The binder covered a largely nonpolar helical face of the bacterial protein Apt, along with the edge of a neighboring strand, several loops and the end of the chain. Charged side chains bordered this surface.

Target sequence: MDFQNKVDYVAAPEAIGWILGTAIAKELGVGFIGVRKGDKLPYAKEEIISTHFTDYSGQDKSFEISKSSIVRNKRVLIVDDWIETGSQMKALIALLEKLDCSIIGLATIGIDINEVTQKWIDSSFVAYIGSNI

The starting design was a 71-residue minibinder that met the target with three helices and their connecting loops.

Starting sequence: SEERAKAIIAFLKKRGFDAKELFKFLKENAADEEDAEEVMFLLMKYFKGGNDVSDEEVKKEVEELEKEVDQ

Predicted starting complex, target first:
Amino acid sequence: MDFQNKVDYVAAPEAIGWILGTAIAKELGVGFIGVRKGDKLPYAKEEIISTHFTDYSGQDKSFEISKSSIVRNKRVLIVDDWIETGSQMKALIALLEKLDCSIIGLATIGIDINEVTQKWIDSSFVAYIGSNI
Amino acid sequence: SEERAKAIIAFLKKRGFDAKELFKFLKENAADEEDAEEVMFLLMKYFKGGNDVSDEEVKKEVEELEKEVDQ
């Protein structure tokens, strides 16, 4: 999949995803949005947008984007090192779609196969870092 | 997870990335400066050897590299 001229921002979840996401954003020449994991309570930062999801273990988790990182109506590539159940990616997609962003694809080193992720793979929504990009 | 981070850094080094290049990119292209500072800290930490270096040493190296990038 060729992302040149199709992406405005790379978004990546902390912490390992930030490392990969920075490198991919640099290769594409696009902006970078850091997504924070917020599974610690109580939350004290006043200027965020967040979403919640249940992870594979049944625990409630959240993602957060700082207000200064909020972009709207942008084309976004999500980068993470590994996709397991897909729950994190669904939450991140939902968060960015609240901002009217279009998710161009998911770039990752590896992905576990299940009913959710297979649909993404079958639709060519997943790009493999090291092979496709 | 430290092992995966080190593997990813090794992969990035093999692809020709270095910390100075990535720092300059982040200062110019990250949407939030505080997020950029945290990413720069993580990059420096893992480029220098992960948990084998203290956070204080990493912060010092980031500050020195930021001065070089700003010049």

All structures and changes in binding described here were computed, not measured. Each candidate was made from the template, meaning the best design so far, which at first was the starting design.

## Candidate 1

The binder's substitutions were Arg15 to Lys and Ala30 to Glu. Arg15 had hydrogen-bonded to the backbone of target Ile133, while Ala30 had grazed target Phe32. The predicted effect was strongly negative. No reliable pose emerged, leaving the cause unclear.

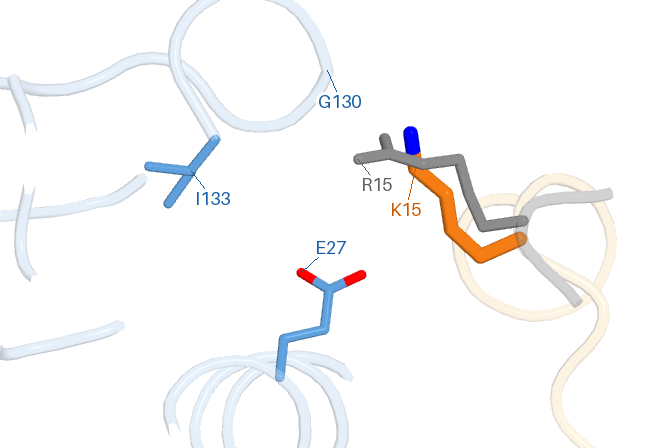
Arg15 to Lys, overlaid on the template's pose, with the old side chain gray, the new one orange and target Glu27, Gly130 and Ile133 blue. Only one of the repeated predictions is pictured each time, with dashes for its possible hydrogen bonds; the description keeps to bonds found in a majority of the models.

## Candidate 2

Ala5 to Gly changed a residue that skimmed target Ile16, and Leu43 to Met one that rested on target Ile19. This candidate was expected to be a much weaker binder. Both contacts persisted, so they did not explain the drop, though glycine may have destabilized the binder's first helix.

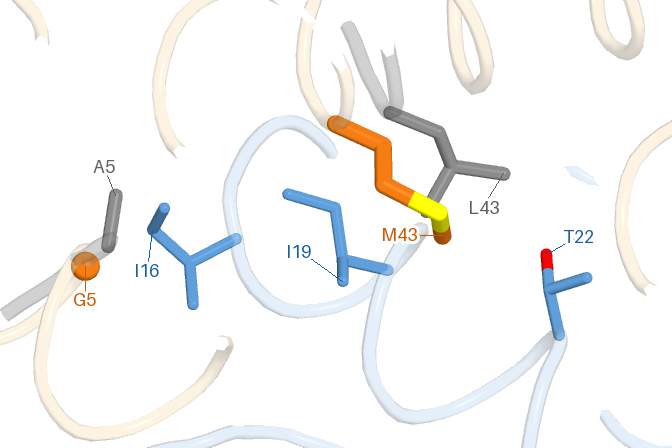
Leu43 to Met and Ala5 to Gly, with target Ile16, Ile19 and Thr22.

## Candidate 3

Arg4 to Val and Glu21 to Tyr replaced the salt-bridge partners of target Asp81 and Lys26, respectively. A much weaker binder was predicted. Its placement was uncertain, perhaps because two charge pairs that helped orient it were gone.

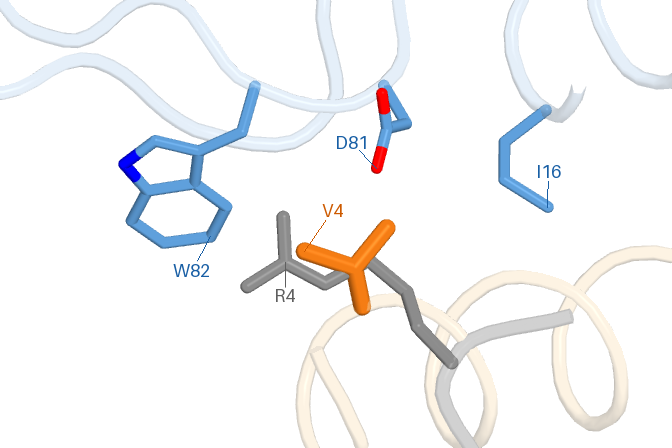
Arg4 to Val, overlaid on the template's pose, near target Ile16, Asp81 and Trp82.

## Candidate 4

Ser1 to Leu came with Val39 to Leu. The serine had brushed target Ile16, and the valine had sat against target Trp18 and Phe32. The predicted effect was large and negative. Leu1 packed against target Ile16 and Leu39 added target Ile19, but binder Ile8 lost target Ile109. The extra bulk may have shifted the binder's seating.

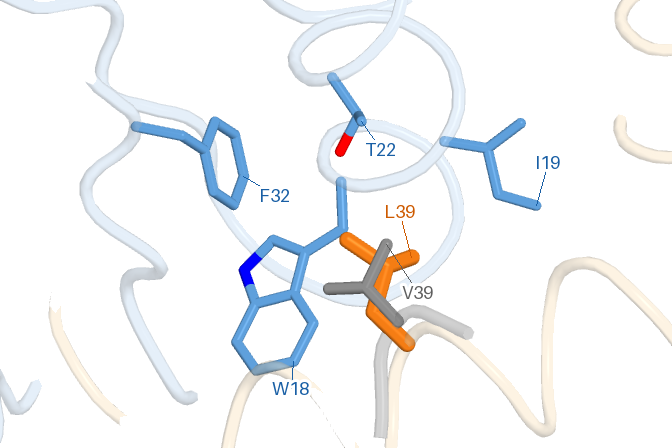
Val39 to Leu among target Trp18, Ile19, Thr22 and Phe32.

## Candidate 5

Arg15 to Trp altered the residue bonded to target Ile133, and Phe25 to Glu the ring lying on target Ala25 and Lys26. The candidate was expected to bind far more weakly. It had no dependable pose, although a charge would plausibly be a poor replacement for a packed ring.

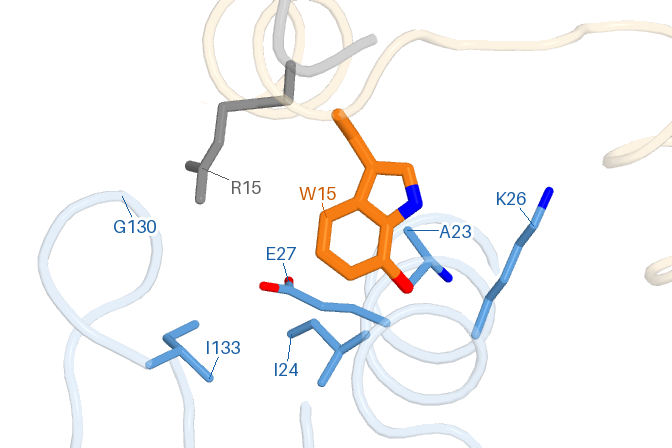
Arg15 to Trp, with target Ala23, Lys26, Glu27 and Ile133.

## Candidate 6

This candidate paired Ala31 to Glu with Val39 to Ala. Ala31 had touched target Ser69 and shared a backbone hydrogen bond with target Phe32; Val39 had met target Trp18 and Phe32. The predicted effect was sharply negative. The complex could not be modelled with confidence, but alanine may have been too small to reach the two rings.

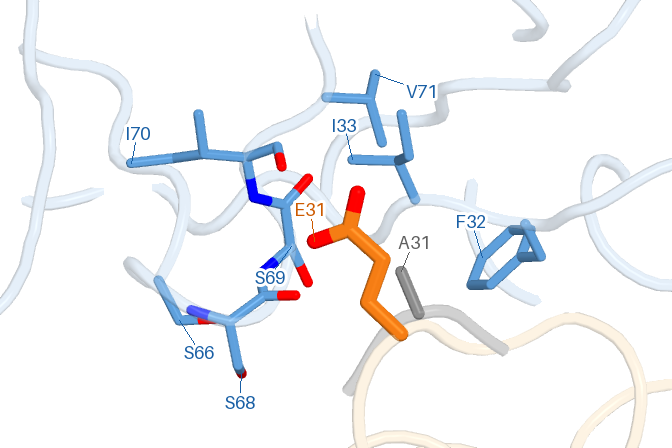
Ala31 to Glu, overlaid on the template's pose, near target Phe32, Ser66, Ser68 and Ser69.

## Candidate 7

Phe11 to Ala accompanied Glu34 to Asn. The phenylalanine had covered target Ile129 and Gly130, while the glutamate had scarcely reached target Arg36. A weaker binder was expected. Ala11 kept no stable contact, and Asn34 hydrogen-bonded to target Tyr43. The lost nonpolar packing probably outweighed this bond and the gains elsewhere.

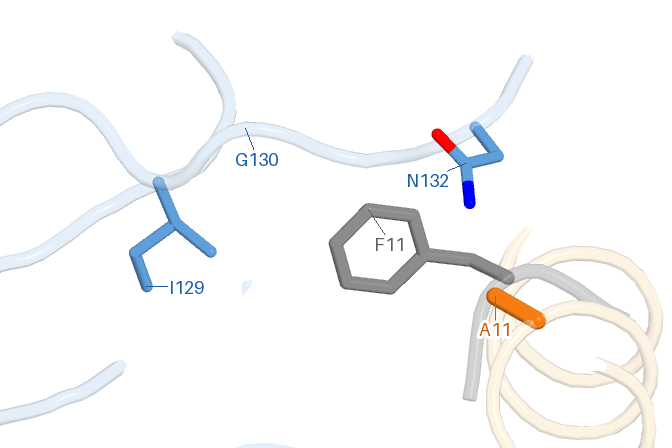
Phe11 to Ala opposite target Ile129, Gly130 and Asn132.

## Candidate 8

Ile8 to Tyr changed a residue nestled among target Ile16, Leu20 and Ile109, and Leu22 to Pro one lying against target Thr22. Predicted binding was much weaker. With no trustworthy pose, crowding by tyrosine and disruption of the binder's second helix by proline were both possible explanations.

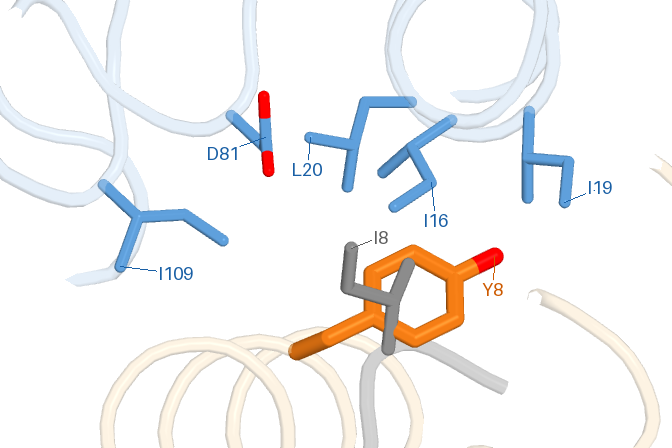
Ile8 to Tyr among target Ile16, Ile19, Leu20, Asp81 and Ile109.

## Candidate 9

Arg4 to Ala and Leu43 to Gln replaced the partners of target Asp81 and Ile19, respectively. The predicted effect was heavily negative. Gln43 hydrogen-bonded to target Thr22 and the Ile19 backbone, but Ala4 made no lasting contact and binder Phe17 lost its packing. The new bonds probably could not repay these losses and the cost of burying an amide.

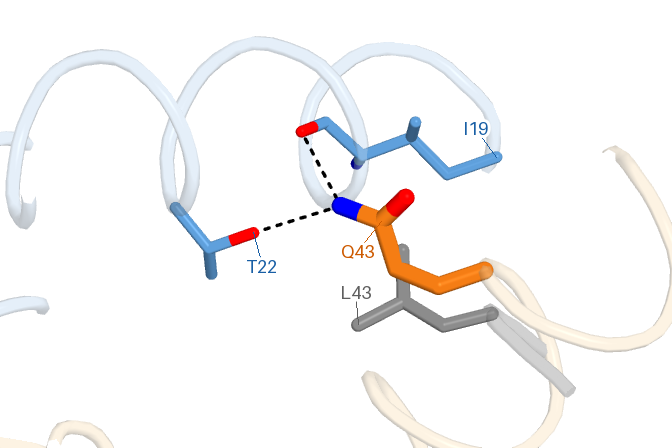
Leu43 to Gln beside target Ile19 and Thr22.

## Candidate 10

Leu26 to Val was combined with Glu38 to Thr. The leucine had touched target Thr22; the glutamate had leaned on target Trp18 and paired with target Arg36. The predicted effect was roughly neutral, and the template was kept. Both smaller residues retained their packing partners, and binder Asp32 took over the salt bridge, possibly compensating.

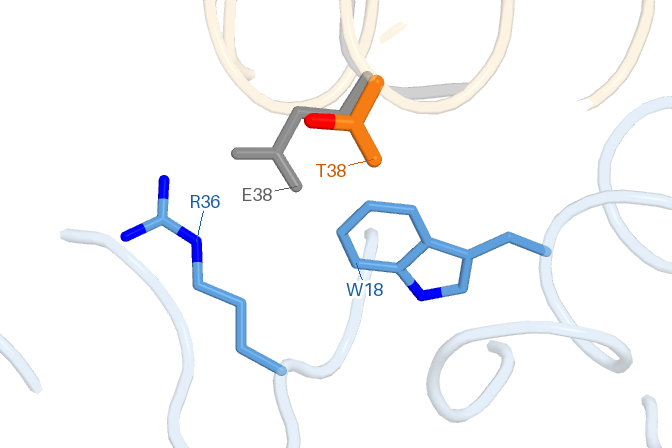
Glu38 to Thr beside target Trp18 and Arg36.

## Candidate 11

Phe17 to Leu changed a loop residue contacting target Ala23, Lys26 and Glu27, while Asp35 to Tyr replaced a salt-bridge partner of target Arg36. The predicted effect was negative. Tyr35 packed on target Trp18 and the strand, hydrogen-bonding to the backbone at Phe32 and Gly34. However, Leu17 lost target Lys26 and binder Asp32 lost its bonds to target Ser66 and Ser68, which may have outweighed those gains.

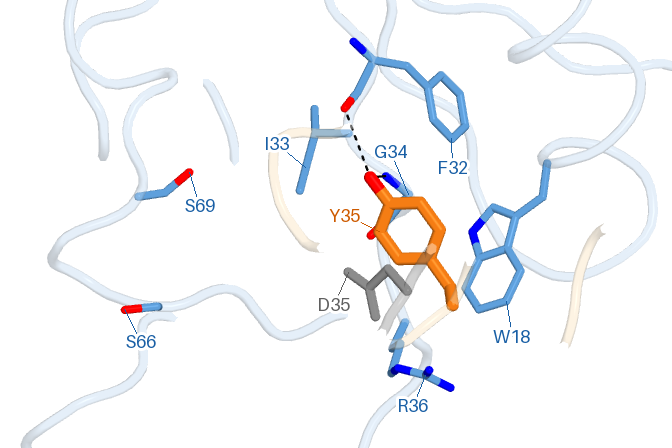
Asp35 to Tyr, with target Trp18, Phe32, Ile33, Gly34 and Arg36.

## Candidate 12

Arg15 to Ala and Leu43 to Phe altered the contacts with target Ile133 and Ile19, respectively. This was expected to be a far weaker binder. Ala15 had no consistent partner, and Phe43 only grazed target Ile19. The missing hydrogen bond and an ill-fitting ring could both have contributed.

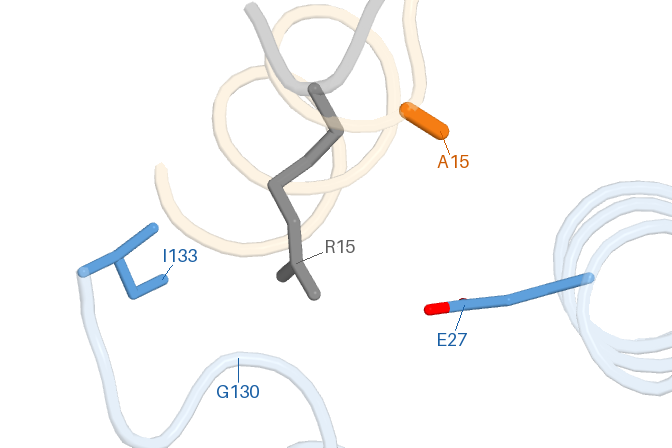
Arg15 to Ala near target Glu27, Gly130 and Ile133.

## Candidate 13

Ile9 to Val trimmed a residue just within reach of target Ile19, and Phe17 to Leu replaced the ring on target Ala23, Lys26 and Glu27. The predicted effect was strongly negative. Val9 lost its marginal contact while Leu17 kept all three partners, so the contacts did not account for so large a drop.

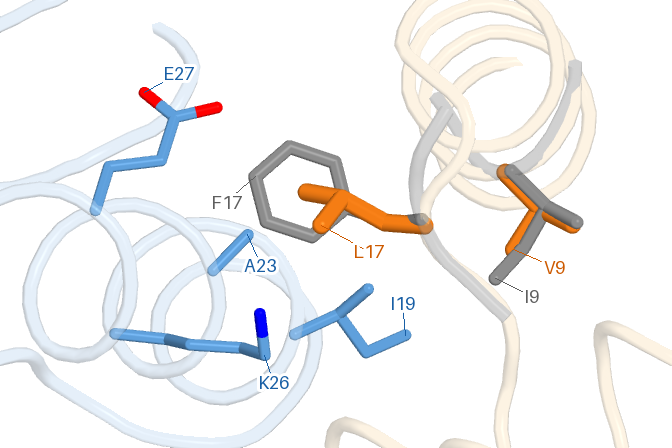
Phe17 to Leu and Ile9 to Val, with target Ile19, Ala23, Lys26 and Glu27.

## Candidate 14

Arg15 to Lys was paired with Glu21 to Thr. The old residues had bonded to target Ile133 and Lys26, respectively. Weaker binding was predicted. Lys15 held no steady contact, and Thr21 touched target Lys26 without a salt bridge. Positive charge alone seemed insufficient at binder position 15, though either substitution could have caused the decline.

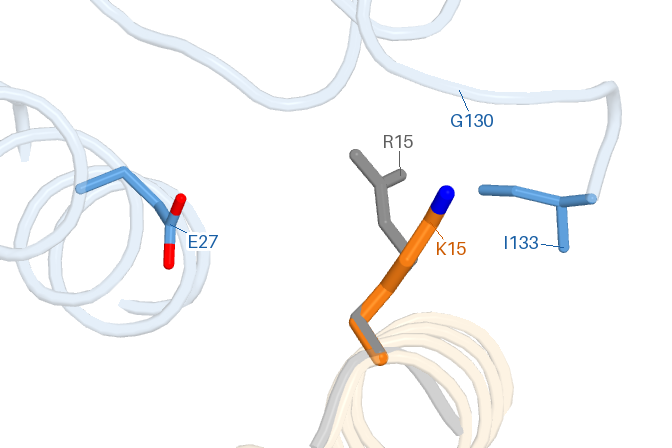
Arg15 to Lys near target Glu27, Gly130 and Ile133.

## Candidate 15

Asp32 to Arg came with Glu38 to Tyr. The aspartate had hydrogen-bonded to target Ser66 and Ser68, and the glutamate had engaged target Trp18 and Arg36. A much weaker binder was expected. Tyr38 kept the tryptophan contact and bonded to target Glu14, but Arg32 sat close to target Arg36. Repulsion probably compounded the loss of the salt bridge.

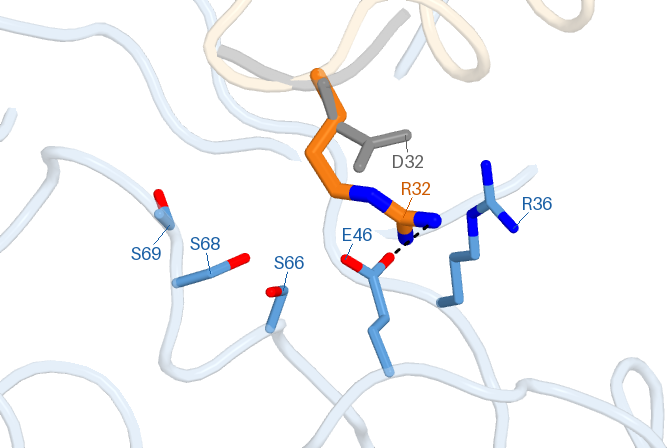
Asp32 to Arg, with target Arg36, Glu46, Ser66, Ser68 and Ser69.

## Candidate 16

Ile8 to Val shortened the residue among target Ile16, Leu20 and Ile109, and Asp35 to Val replaced a salt-bridge partner of target Arg36. The predicted effect was positive, and both substitutions entered the template. Val8 exchanged target Ile109 for Ile19, while Val35 packed against target Trp18, Gly34 and Arg36. A compact nonpolar group may have suited the tryptophan's surroundings better than a carboxylate, but neither substitution was tested alone.

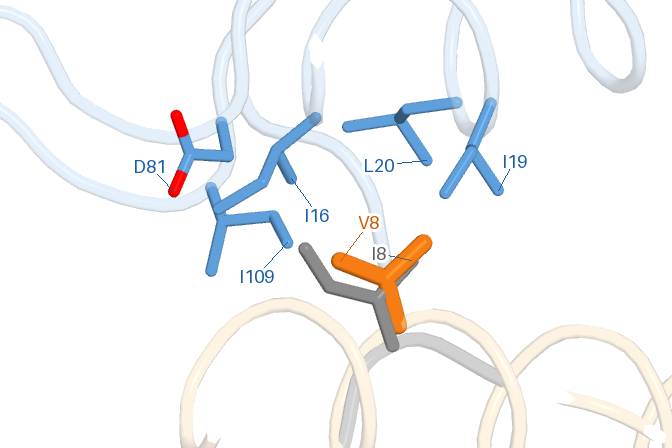
Ile8 to Val among target Ile16, Ile19, Leu20, Asp81 and Ile109.

## Candidate 17

Lys6 to Leu accompanied Phe25 to His. The lysine had no regular target contact, and the phenylalanine had lain on target Thr22, Ala25 and Lys26. This candidate was expected to be a stronger binder and became the template. His25 packed against target Ala25, Lys26 and Gly29 and hydrogen-bonded to the target backbone at Ala25 and Val30. A ring able to satisfy backbone polar groups plausibly helped, although Leu6, still off the interface, might have stabilized its helix.

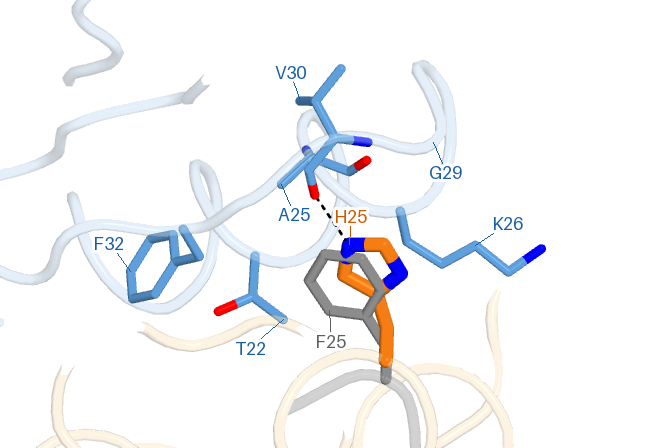
Phe25 to His, with target Thr22, Ala25, Lys26, Gly29 and Val30.

## Candidate 18

Leu12 to Ala changed a residue resting on target Ala23, and Ala31 to Gly one whose backbone paired with target Phe32. The predicted effect was large and negative. Ala12 lost contact, the Gly31 backbone bonded to target Ser68 instead, and binder Glu21 lost its salt bridge to target Lys26. Reduced packing and a looser loop were likely causes.

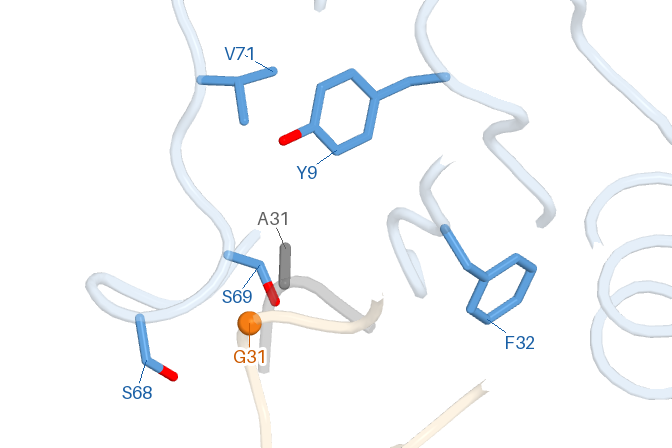
Ala31 to Gly near target Tyr9, Phe32, Ser68, Ser69 and Val71.

## Candidate 19

The substitutions were Phe17 to Ile and Leu22 to Ile. The phenylalanine had touched target Ala23 and Glu27, and the leucine target Thr22, Ala23 and Lys26. Far weaker binding was expected. Ile17 lost target Glu27 and Ile22 lost target Lys26, suggesting that side chains branched near the backbone fitted this helix poorly. Binder Arg15 also lost a salt bridge to target Glu27.

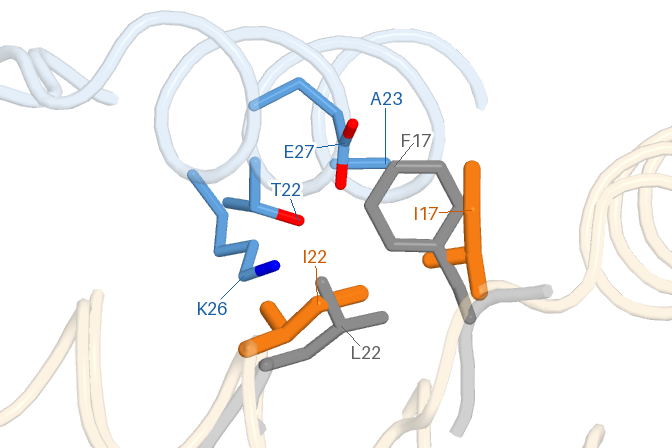
Leu22 to Ile and Phe17 to Ile, with target Thr22, Ala23, Lys26 and Glu27.

## The resulting design

Candidate 17 was the best overall and was expected to be a much stronger binder than the starting design, with a confidently predicted interface. It carried Lys6 to Leu, Ile8 to Val, Phe25 to His and Asp35 to Val.

Final sequence: SEERALAVIAFLKKRGFDAKELFKHLKENAADEEVAEEVMFLLMKYFKGGNDVSDEEVKKEVEELEKEVDQ

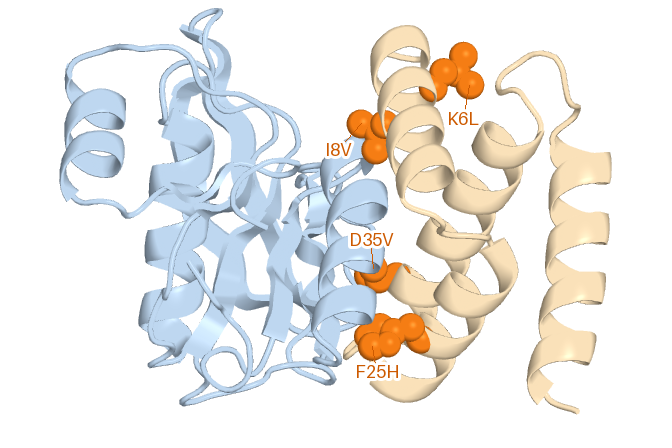
The final complex, with the target pale blue, the binder pale orange and the side chains that differ from the start as orange spheres.

Because substitutions came in pairs, preferences at single positions remained inferences. Along the target's helix, the predictions favored closely fitted nonpolar binder residues: Val8, Leu12, Phe17, Leu22 and Leu43, with Val35 and Val39 against target Trp18. They also favored binder Phe11 over target Ile129 and Gly130, and a hydrogen-bonding ring at binder position 25.

Around that core, the preferred polar links joined binder Arg4 to target Asp81, binder Arg15 to target Glu27 and Ile133, and binder Glu21 to target Lys26. The backbones of binder Asn29 and Ala31 paired with target Phe32, while binder positions 26 and 38 tolerated smaller residues.

The predictions argued against removing those links, putting glycine or proline into the binder's helices, placing positive charge beside target Arg36, or replacing binder Phe17 or Leu43. New contacts from bulkier side chains were not enough to improve predicted binding when established ones were lost.